# Designing a minibinder for a YraN family protein

The target is a YraN family protein from Anthocerotibacteraceae.

Target sequence: MTKLPAEQGQSAEVWLAEQLTQQGWQVLARRWHCRWGELDLVLLGEELVVFVEVKARRQVGIDGQGLLAITPAKQRKLIRTAGLFLASREELEQCACRFDVALVGIQEAGFYLHTYISGAFEVAY

Starting binder: MERDFIFLFRILRRRLRRFAKRNPGVFNRVEDLEKIPDEILEALDRGDDEAFRRAIRKHRGELPPDLVRVLRAVARRMRERRRRRRR

Folding the sequences together gives this model.
């Protein structure tokens, strides 16, 4: 009978993936893992690979920006993990990449997208 | 622009692909990127030649000699990239 936050986060990721697919994005992977970390959601657009960090919360206050911050240490892990993902797929060699953050709210009626930040941190330069 | 790790893994993949063609079964190109010790990857990313040499010496027993050759070539490439970006 107990719901765990990780289980709700997993459901939020599936829900968000469906929303983004309806907008024309192709989902390349969900919860892709290597020894350095995990990529919540990986999307492909027109020669752009987008890595989306998905945060799911039941109570989203007015200040979503604090919840969307990604520490420098986490950024380095995400970049390293994304680098391996890109290297594992030769067809993606020419693609640019971007790191996004999504805050998904959880209500009785289901999920909703509270905030989506494109380019949540600079990859370089 | 990409961070050095994304560039590093692309360079590693390209050079390891050529090595794997000449040596089938010795080192699987893509899956073996995870097997490179973190110390080596971090030294390559920073362009730190001293740290790179120390890490290679420390981990030599677990690295095929031809992989070490590839890693040294990549270290030179990463050094050159850092110099150009500082110009």
């Amino acid at each position: 009978m107990t719901k765990l936050p990780a289980e709700q986060g997993q459901s939020a990721e599936v829900w968000l993936a469906e929303q983004l697919t309806q907008q024309g994005w192709q989902v390349l992977a969900r919860r892709w893992h290597c020894r350095w970390g995990e990529l919540d959601l990986v999307l492909l657009g027109e020669e752009l690979v987008v890595f989306v960090e998905v945060k799911a919360r039941r109570q989203v206050g007015i200040d979503g920006q604090g919840l969307l911050a990604i520490t420098p240490a986490k950024q380095r892990k995400l970049i390293r993990t994304a680098g391996l993902f890109l290297a594992s797929r030769e067809e993606l060699e020419q693609c640019a990449c971007r790191f996004d953050v999504a805050l998904v709210g959880i209500q009785e009626a289901g999920f909703y997208l509270h905030t989506y930040i494109s380019g949540a941190f600079e990859v370089a330069y | 622009m990409e961070r050095d790790f994304i560039f590093l893994f692309r360079i590693l993949r390209r050079r390891l692909r050529r090595f794997a063609k000449r040596n089938p079964g010795v080192f699987n190109r893509v899956e073996d990127l995870e097997k490179i010790p973190d110390e080596i990857l971090e030294a390559l990313d920073r362009g730190d030649d001293e740290a790179f040499r120390r890490a290679i010496r420390k981990h030599r027993g677990e690295l095929p000699p031809d992989l070490v050759r590839v890693l040294r070539a990549v270290a030179r490439r990463m050094r050159e990239r850092r110099r150009r970006r500082r110009r």

All structures and binding outcomes here are computed predictions, and none has been measured.

## The first helix and its surroundings

What happens with R3Y in the binder's opening loop, F9M in helix 1 and R29V in helix 2?

Result: Predicted affinity is about the same, so the starting binder remains the working design. Tyr3 makes a backbone hydrogen bond to the target's Ala124, where Arg3 rested. Met9 keeps the target's Trp36 and Gly83 but trades Arg80 for Leu84, suggesting that a flexible hydrophobe can replace the ring. Binder Glu34 loses contacts, which may offset any gain.

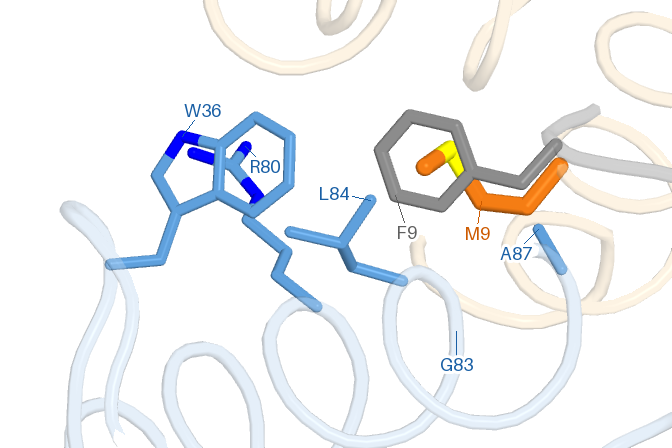
F9M, with the old side chain gray, the new one orange, and target Trp36, Arg80, Gly83 and Leu84 blue. The close-ups each come from a single predicted structure, whose polar contacts are dashed; the description keeps to bonds found in a majority of the models.

How does a branched side chain, F9I, fare alone?

Result: There is little predicted change, and the edit is dropped. Ile9 touches the target's Gly83 but no longer reaches Trp36 or Arg80, so the aromatic ring appears dispensable.

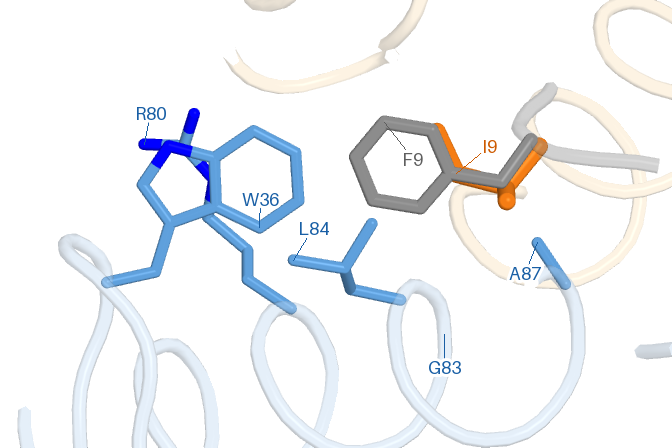
F9I beside target Trp36, Arg80 and Gly83.

What about E2Q in the opening loop, R10A in helix 1 and E42M in helix 3?

Result: The variant is predicted to bind far worse and cannot be placed reliably. Alanine cannot reproduce Arg10's hydrogen bond to the backbone of target Cys95, nor methionine Glu42's salt bridge to target Arg80. Glu2 only grazes target Ala124, making it a less likely cause.

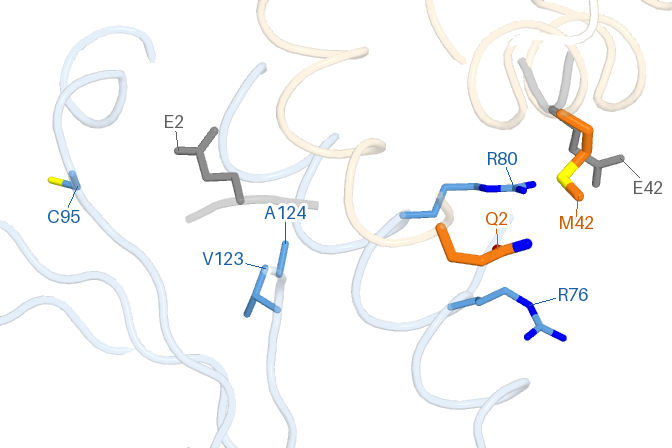
E2Q and E42M laid onto the working design's pose, with target Arg76, Arg80 and Ala124.

Can helix 1 take an aromatic ring through R13Y?

Result: Predicted affinity falls, and the binding geometry becomes uncertain. Arg13 lies against the target's Ala87 and pairs with its Glu90 and Glu93. Tyrosine offers bulk without positive charge, probably a poor trade beside this acidic patch.

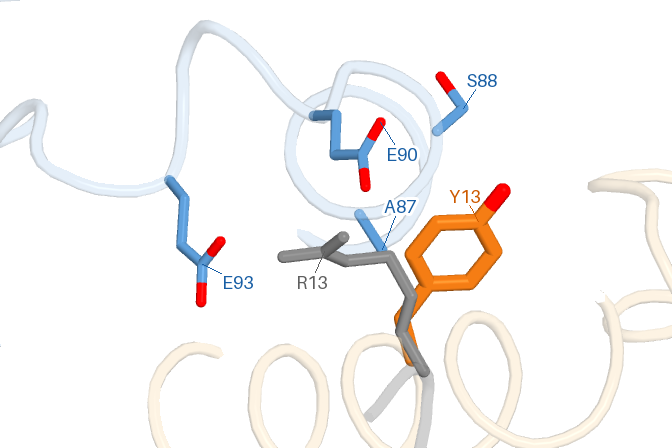
R13Y with target Ala87, Glu90 and Glu93.

What if R10K joins L33A in helix 2 and I36L in the following loop?

Result: The combination is expected to hurt greatly, and no dependable arrangement emerges. Lysine may miss Arg10's bond to target Cys95, while alanine removes most of the side chain covering target Leu84. Ile36 bonds to target Arg35 through its backbone, which leucine could also do. The effects cannot be separated.

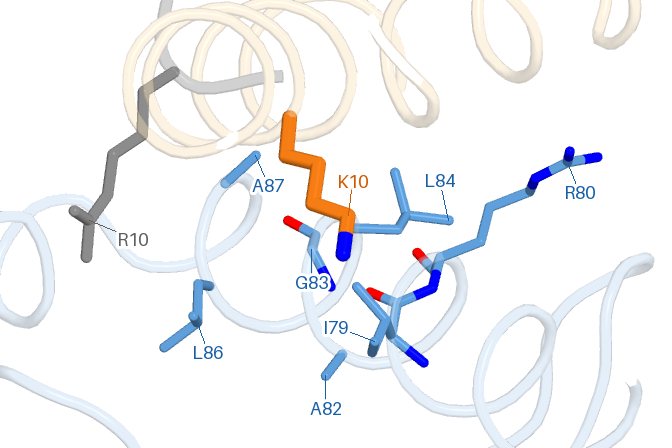
R10K superimposed on the working design's pose, with target Gly83, Leu86 and Ala87.

How does the binder respond to replacing two glutamates, with E2K and E42L?

Result: The pair is predicted to destabilize the complex severely, leaving its structure in doubt. Glu2 scarcely meets the target, whereas Glu42 pairs with target Arg80. Losing that bridge plausibly costs something, though the charge reversal may contribute too.

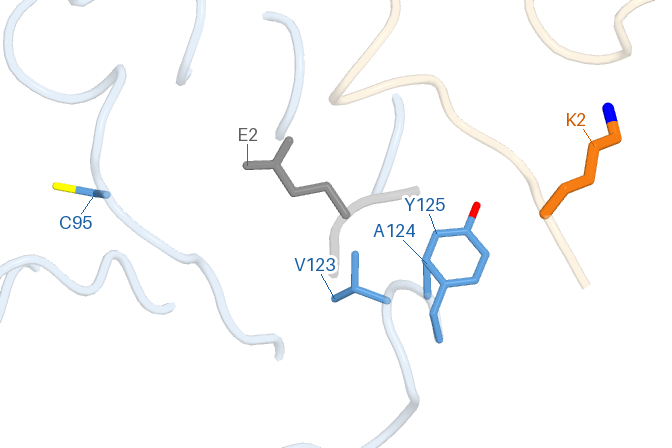
E2K overlaid on the working design's pose, with target Val123, Ala124 and Tyr125.

## Along the first helix and opening loop

What does a lone charge reversal in helix 1, R15E, do?

Result: Predicted affinity rises, and this variant becomes the working design. Neither Arg15 nor Glu15 has a lasting target contact, so contacts do not explain the gain. Glutamate might ease repulsion within this arginine-rich helix.

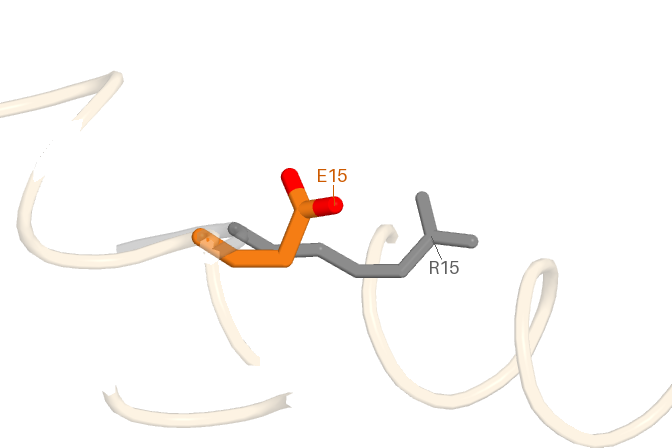
R15E, with no target residue near enough to draw.

With Glu15 in place, what follows from F9L, R14K and E42L?

Result: The predicted effect is negative. In helix 1, Leu9 keeps the target's Trp36 and Gly83 and adds Leu84, while Lys14 preserves Arg14's salt bridge to target Glu93. Leu42 gives up the bridge to target Arg80 and finds no replacement. That is the likeliest cost, although the edit is never tested alone.

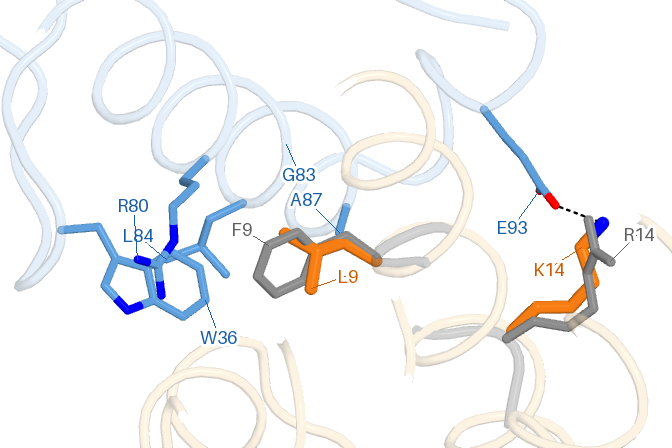
F9L and R14K with target Trp36, Gly83, Leu84 and Glu93.

What if R13Y returns, now alongside R10G?

Result: Predicted affinity falls sharply, with no trustworthy placement of the binder. The edits remove the side chains that bond to the target's Cys95, Ala87 and Glu90, and glycine may also loosen the helix. The drop exceeds that for R13Y alone, hinting at an added cost from R10G, though the working design has since changed.

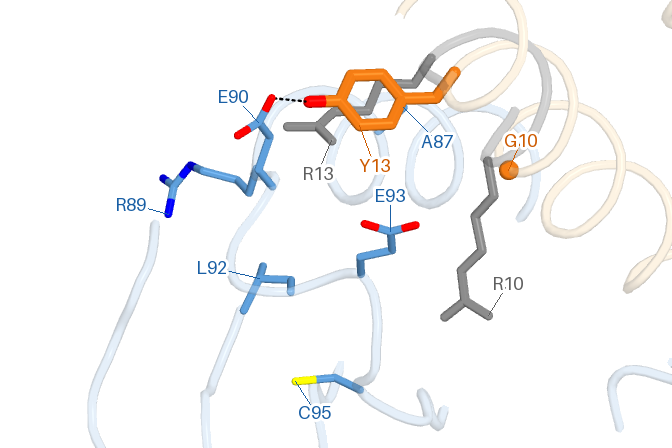
R13Y and R10G with target Ala87, Glu90, Glu93 and Cys95.

How do two smaller neighbours, F9A and R10V, perform?

Result: This variant is predicted to bind worse. Ala9 retains the target's Gly83 but loses Trp36. Val10 rests against target Glu93 instead of bonding to the Cys95 backbone. A complex can therefore still be modelled without Arg10, but the shorter side chains seem to offer this surface less.

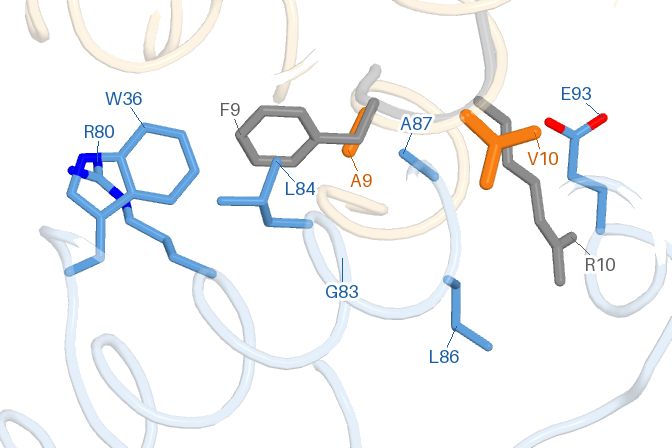
F9A and R10V with target Trp36, Gly83 and Glu93.

What comes of R3E in the opening loop with L16M in helix 1?

Result: The pair is expected to help, and both edits join the working design. Arg3 brushes the target's Val123 and Ala124, while Glu3 brushes Ile79. Position 16 has no persistent target contact either way. These faint contacts explain little, though an acid may suit the nearby target Arg76 and Arg80.

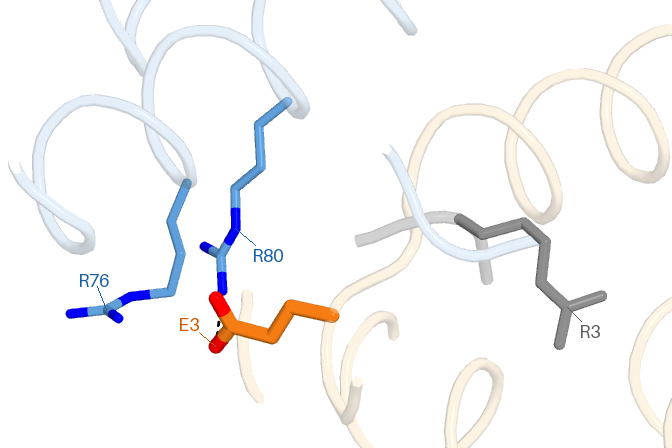
R3E near target Arg76 and Arg80, with the old binder laid onto the new pose.

Can helix 1 accommodate R17P?

Result: The edit is predicted to destabilize the complex. Arg17's salt bridge to target Glu93 disappears, and Pro17 contributes no steady contact. Proline also lacks the backbone NH used in helical hydrogen bonding. New contacts elsewhere, with the target's Leu86, Ala87 and Leu92, apparently do not compensate.

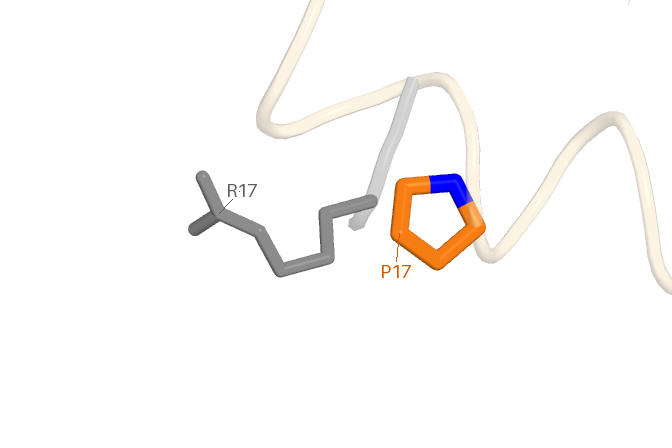
R17P, with the old binder laid onto the new pose and no target residue close enough to show.

## The second helix and its surroundings

What happens when F5L in helix 1 accompanies E34D in helix 2?

Result: The predicted effect is strongly negative. Phe5 lies against target Arg80, whereas Leu5 meets Ile79. Asp34 gains a salt bridge to target Arg35 but loses Glu34's contact with target Cys34 and its side-chain hydrogen bond to the Arg35 backbone. Reach may matter more than charge here, although F5L could share the blame.

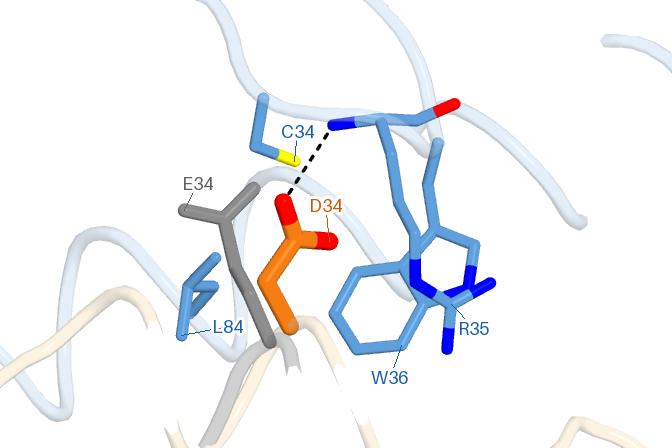
E34D among target Cys34, Arg35, Trp36 and Leu84.

How about R10M, V30M and L41F, one in each of the first three helices?

Result: The variant is predicted to bind much worse, and its position on the target is unresolved. Methionine cannot donate Arg10's hydrogen bond to target Cys95. Val30 sits against target Ser88 and Leu41 against target Trp36, where larger replacements might crowd the interface.

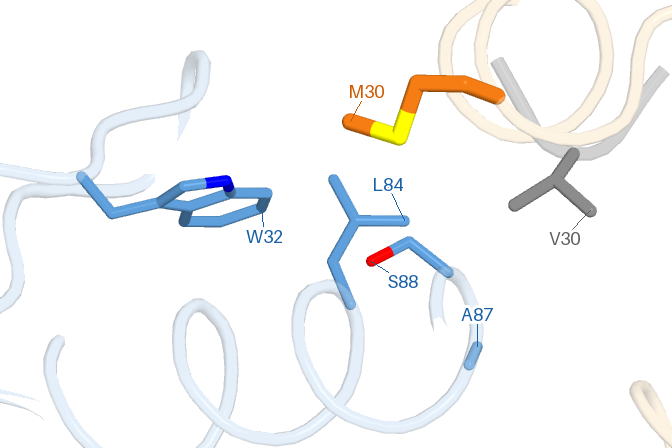
V30M placed on the working design's pose, with target Trp32, Leu84, Ala87 and Ser88.

What do R29V and L33I in helix 2 do together with R85V in helix 5?

Result: They are predicted to stabilize the complex greatly, and all three enter the working design. Val29 settles against target Ala87, where Arg29 has no steady contact. Ile33 retains target Leu84, and position 85 stays out of the interface. The binder's Phe9, Arg13 and Glu34 also gain contacts with the target's Leu84, Glu93 and Arg35, respectively. A closer hydrophobic fit is plausible, but R29V makes no such contact in the first variant, so its value may depend on context.

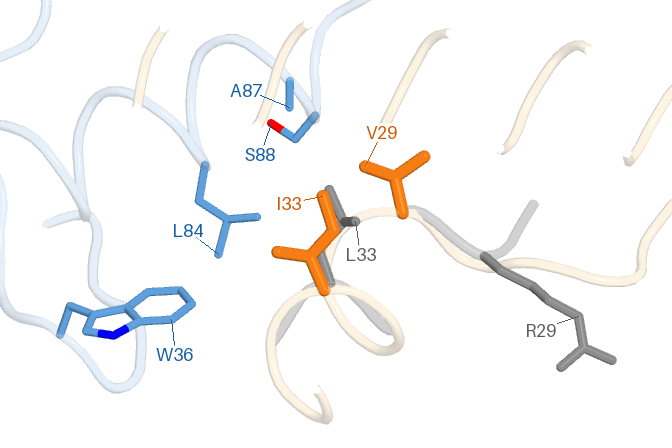
L33I and R29V with target Trp36, Leu84, Ala87 and Ser88.

Back in helix 1, what does another charge reversal, R22E, bring?

Result: Predicted affinity holds roughly steady, and the edit is not kept. Neither Arg22 nor Glu22 consistently touches the target. Swapping arginine for glutamate is evidently no general recipe.

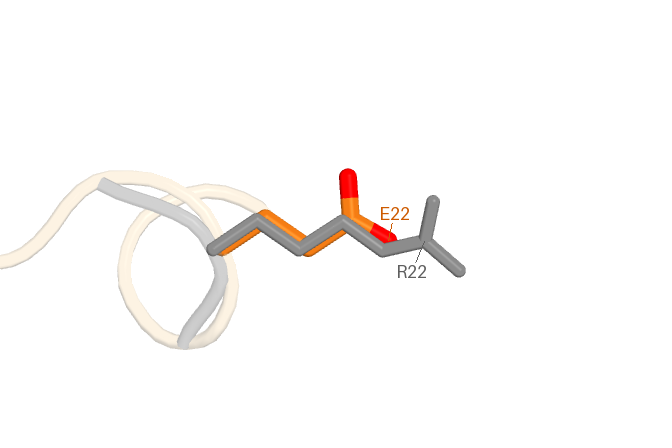
R22E, with no target residue within drawing range.

How does helix 2 fare with V30K and E34Q?

Result: The pair is expected to hurt. Lys30 keeps target Leu84, reaches Trp32 and bonds to the His33 backbone. Gln34 retains Glu34's contacts and adds target Trp36. The contacts do not account for the decline, but added positive charge and a lost acid near target Arg35 might.

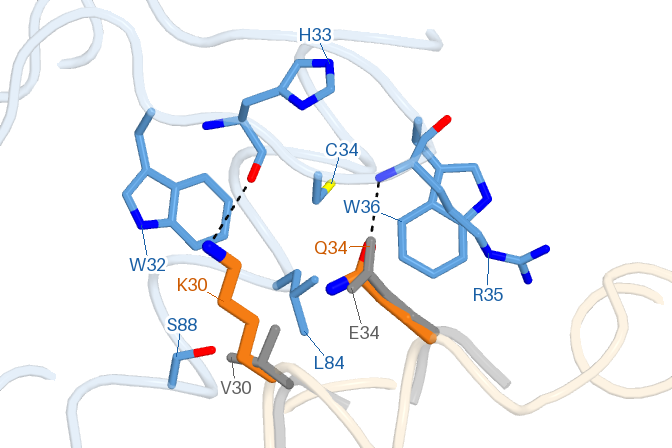
E34Q and V30K with target Trp32, His33, Arg35, Trp36 and Leu84.

## The whole interface

The best design carries R3E, R15E, L16M, R29V, L33I and R85V, and is predicted to bind far better than the start.

Final binder: MEEDFIFLFRILRREMRRFAKRNPGVFNVVEDIEKIPDEILEALDRGDDEAFRRAIRKHRGELPPDLVRVLRAVARRMRERRRRVRR

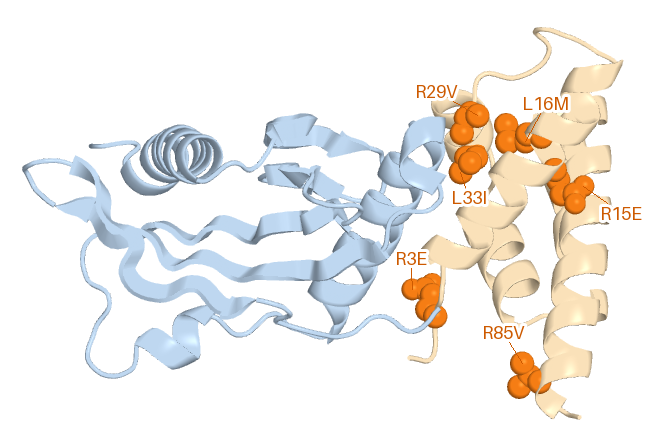
The final complex, with the target pale blue, the binder pale orange, and side chains that differ from the start as orange spheres.

The predictions favor a hydrophobic centre covering the target's Trp36, Ile79, Gly83, Leu84 and Ala87, supplied by the binder's Ile6, Phe9, Val29, Val30, Ile33 and Leu41. Position 9 appears to tolerate other sizeable hydrophobes.

Around that centre, they favor complementary charges. The binder's Arg13, Arg14 and Arg17 face the acidic patch of target Glu90 and Glu93. Its Glu3, Asp38 and Glu42 pair with target Arg80, against which Phe5 also rests. Target Arg35 is held by the binder's Asp38, Glu34 and Ile36 backbone.

The predictions argue against tyrosine at binder position 13 and proline at 17. Less directly, since those edits come in groups, they disfavor hydrophobes at 42, shortening or neutralizing Glu34, and enlarging Val30. Arg10 also seems worth keeping: it shows no steady target contact in the final model, yet every variant replacing it is predicted to bind worse.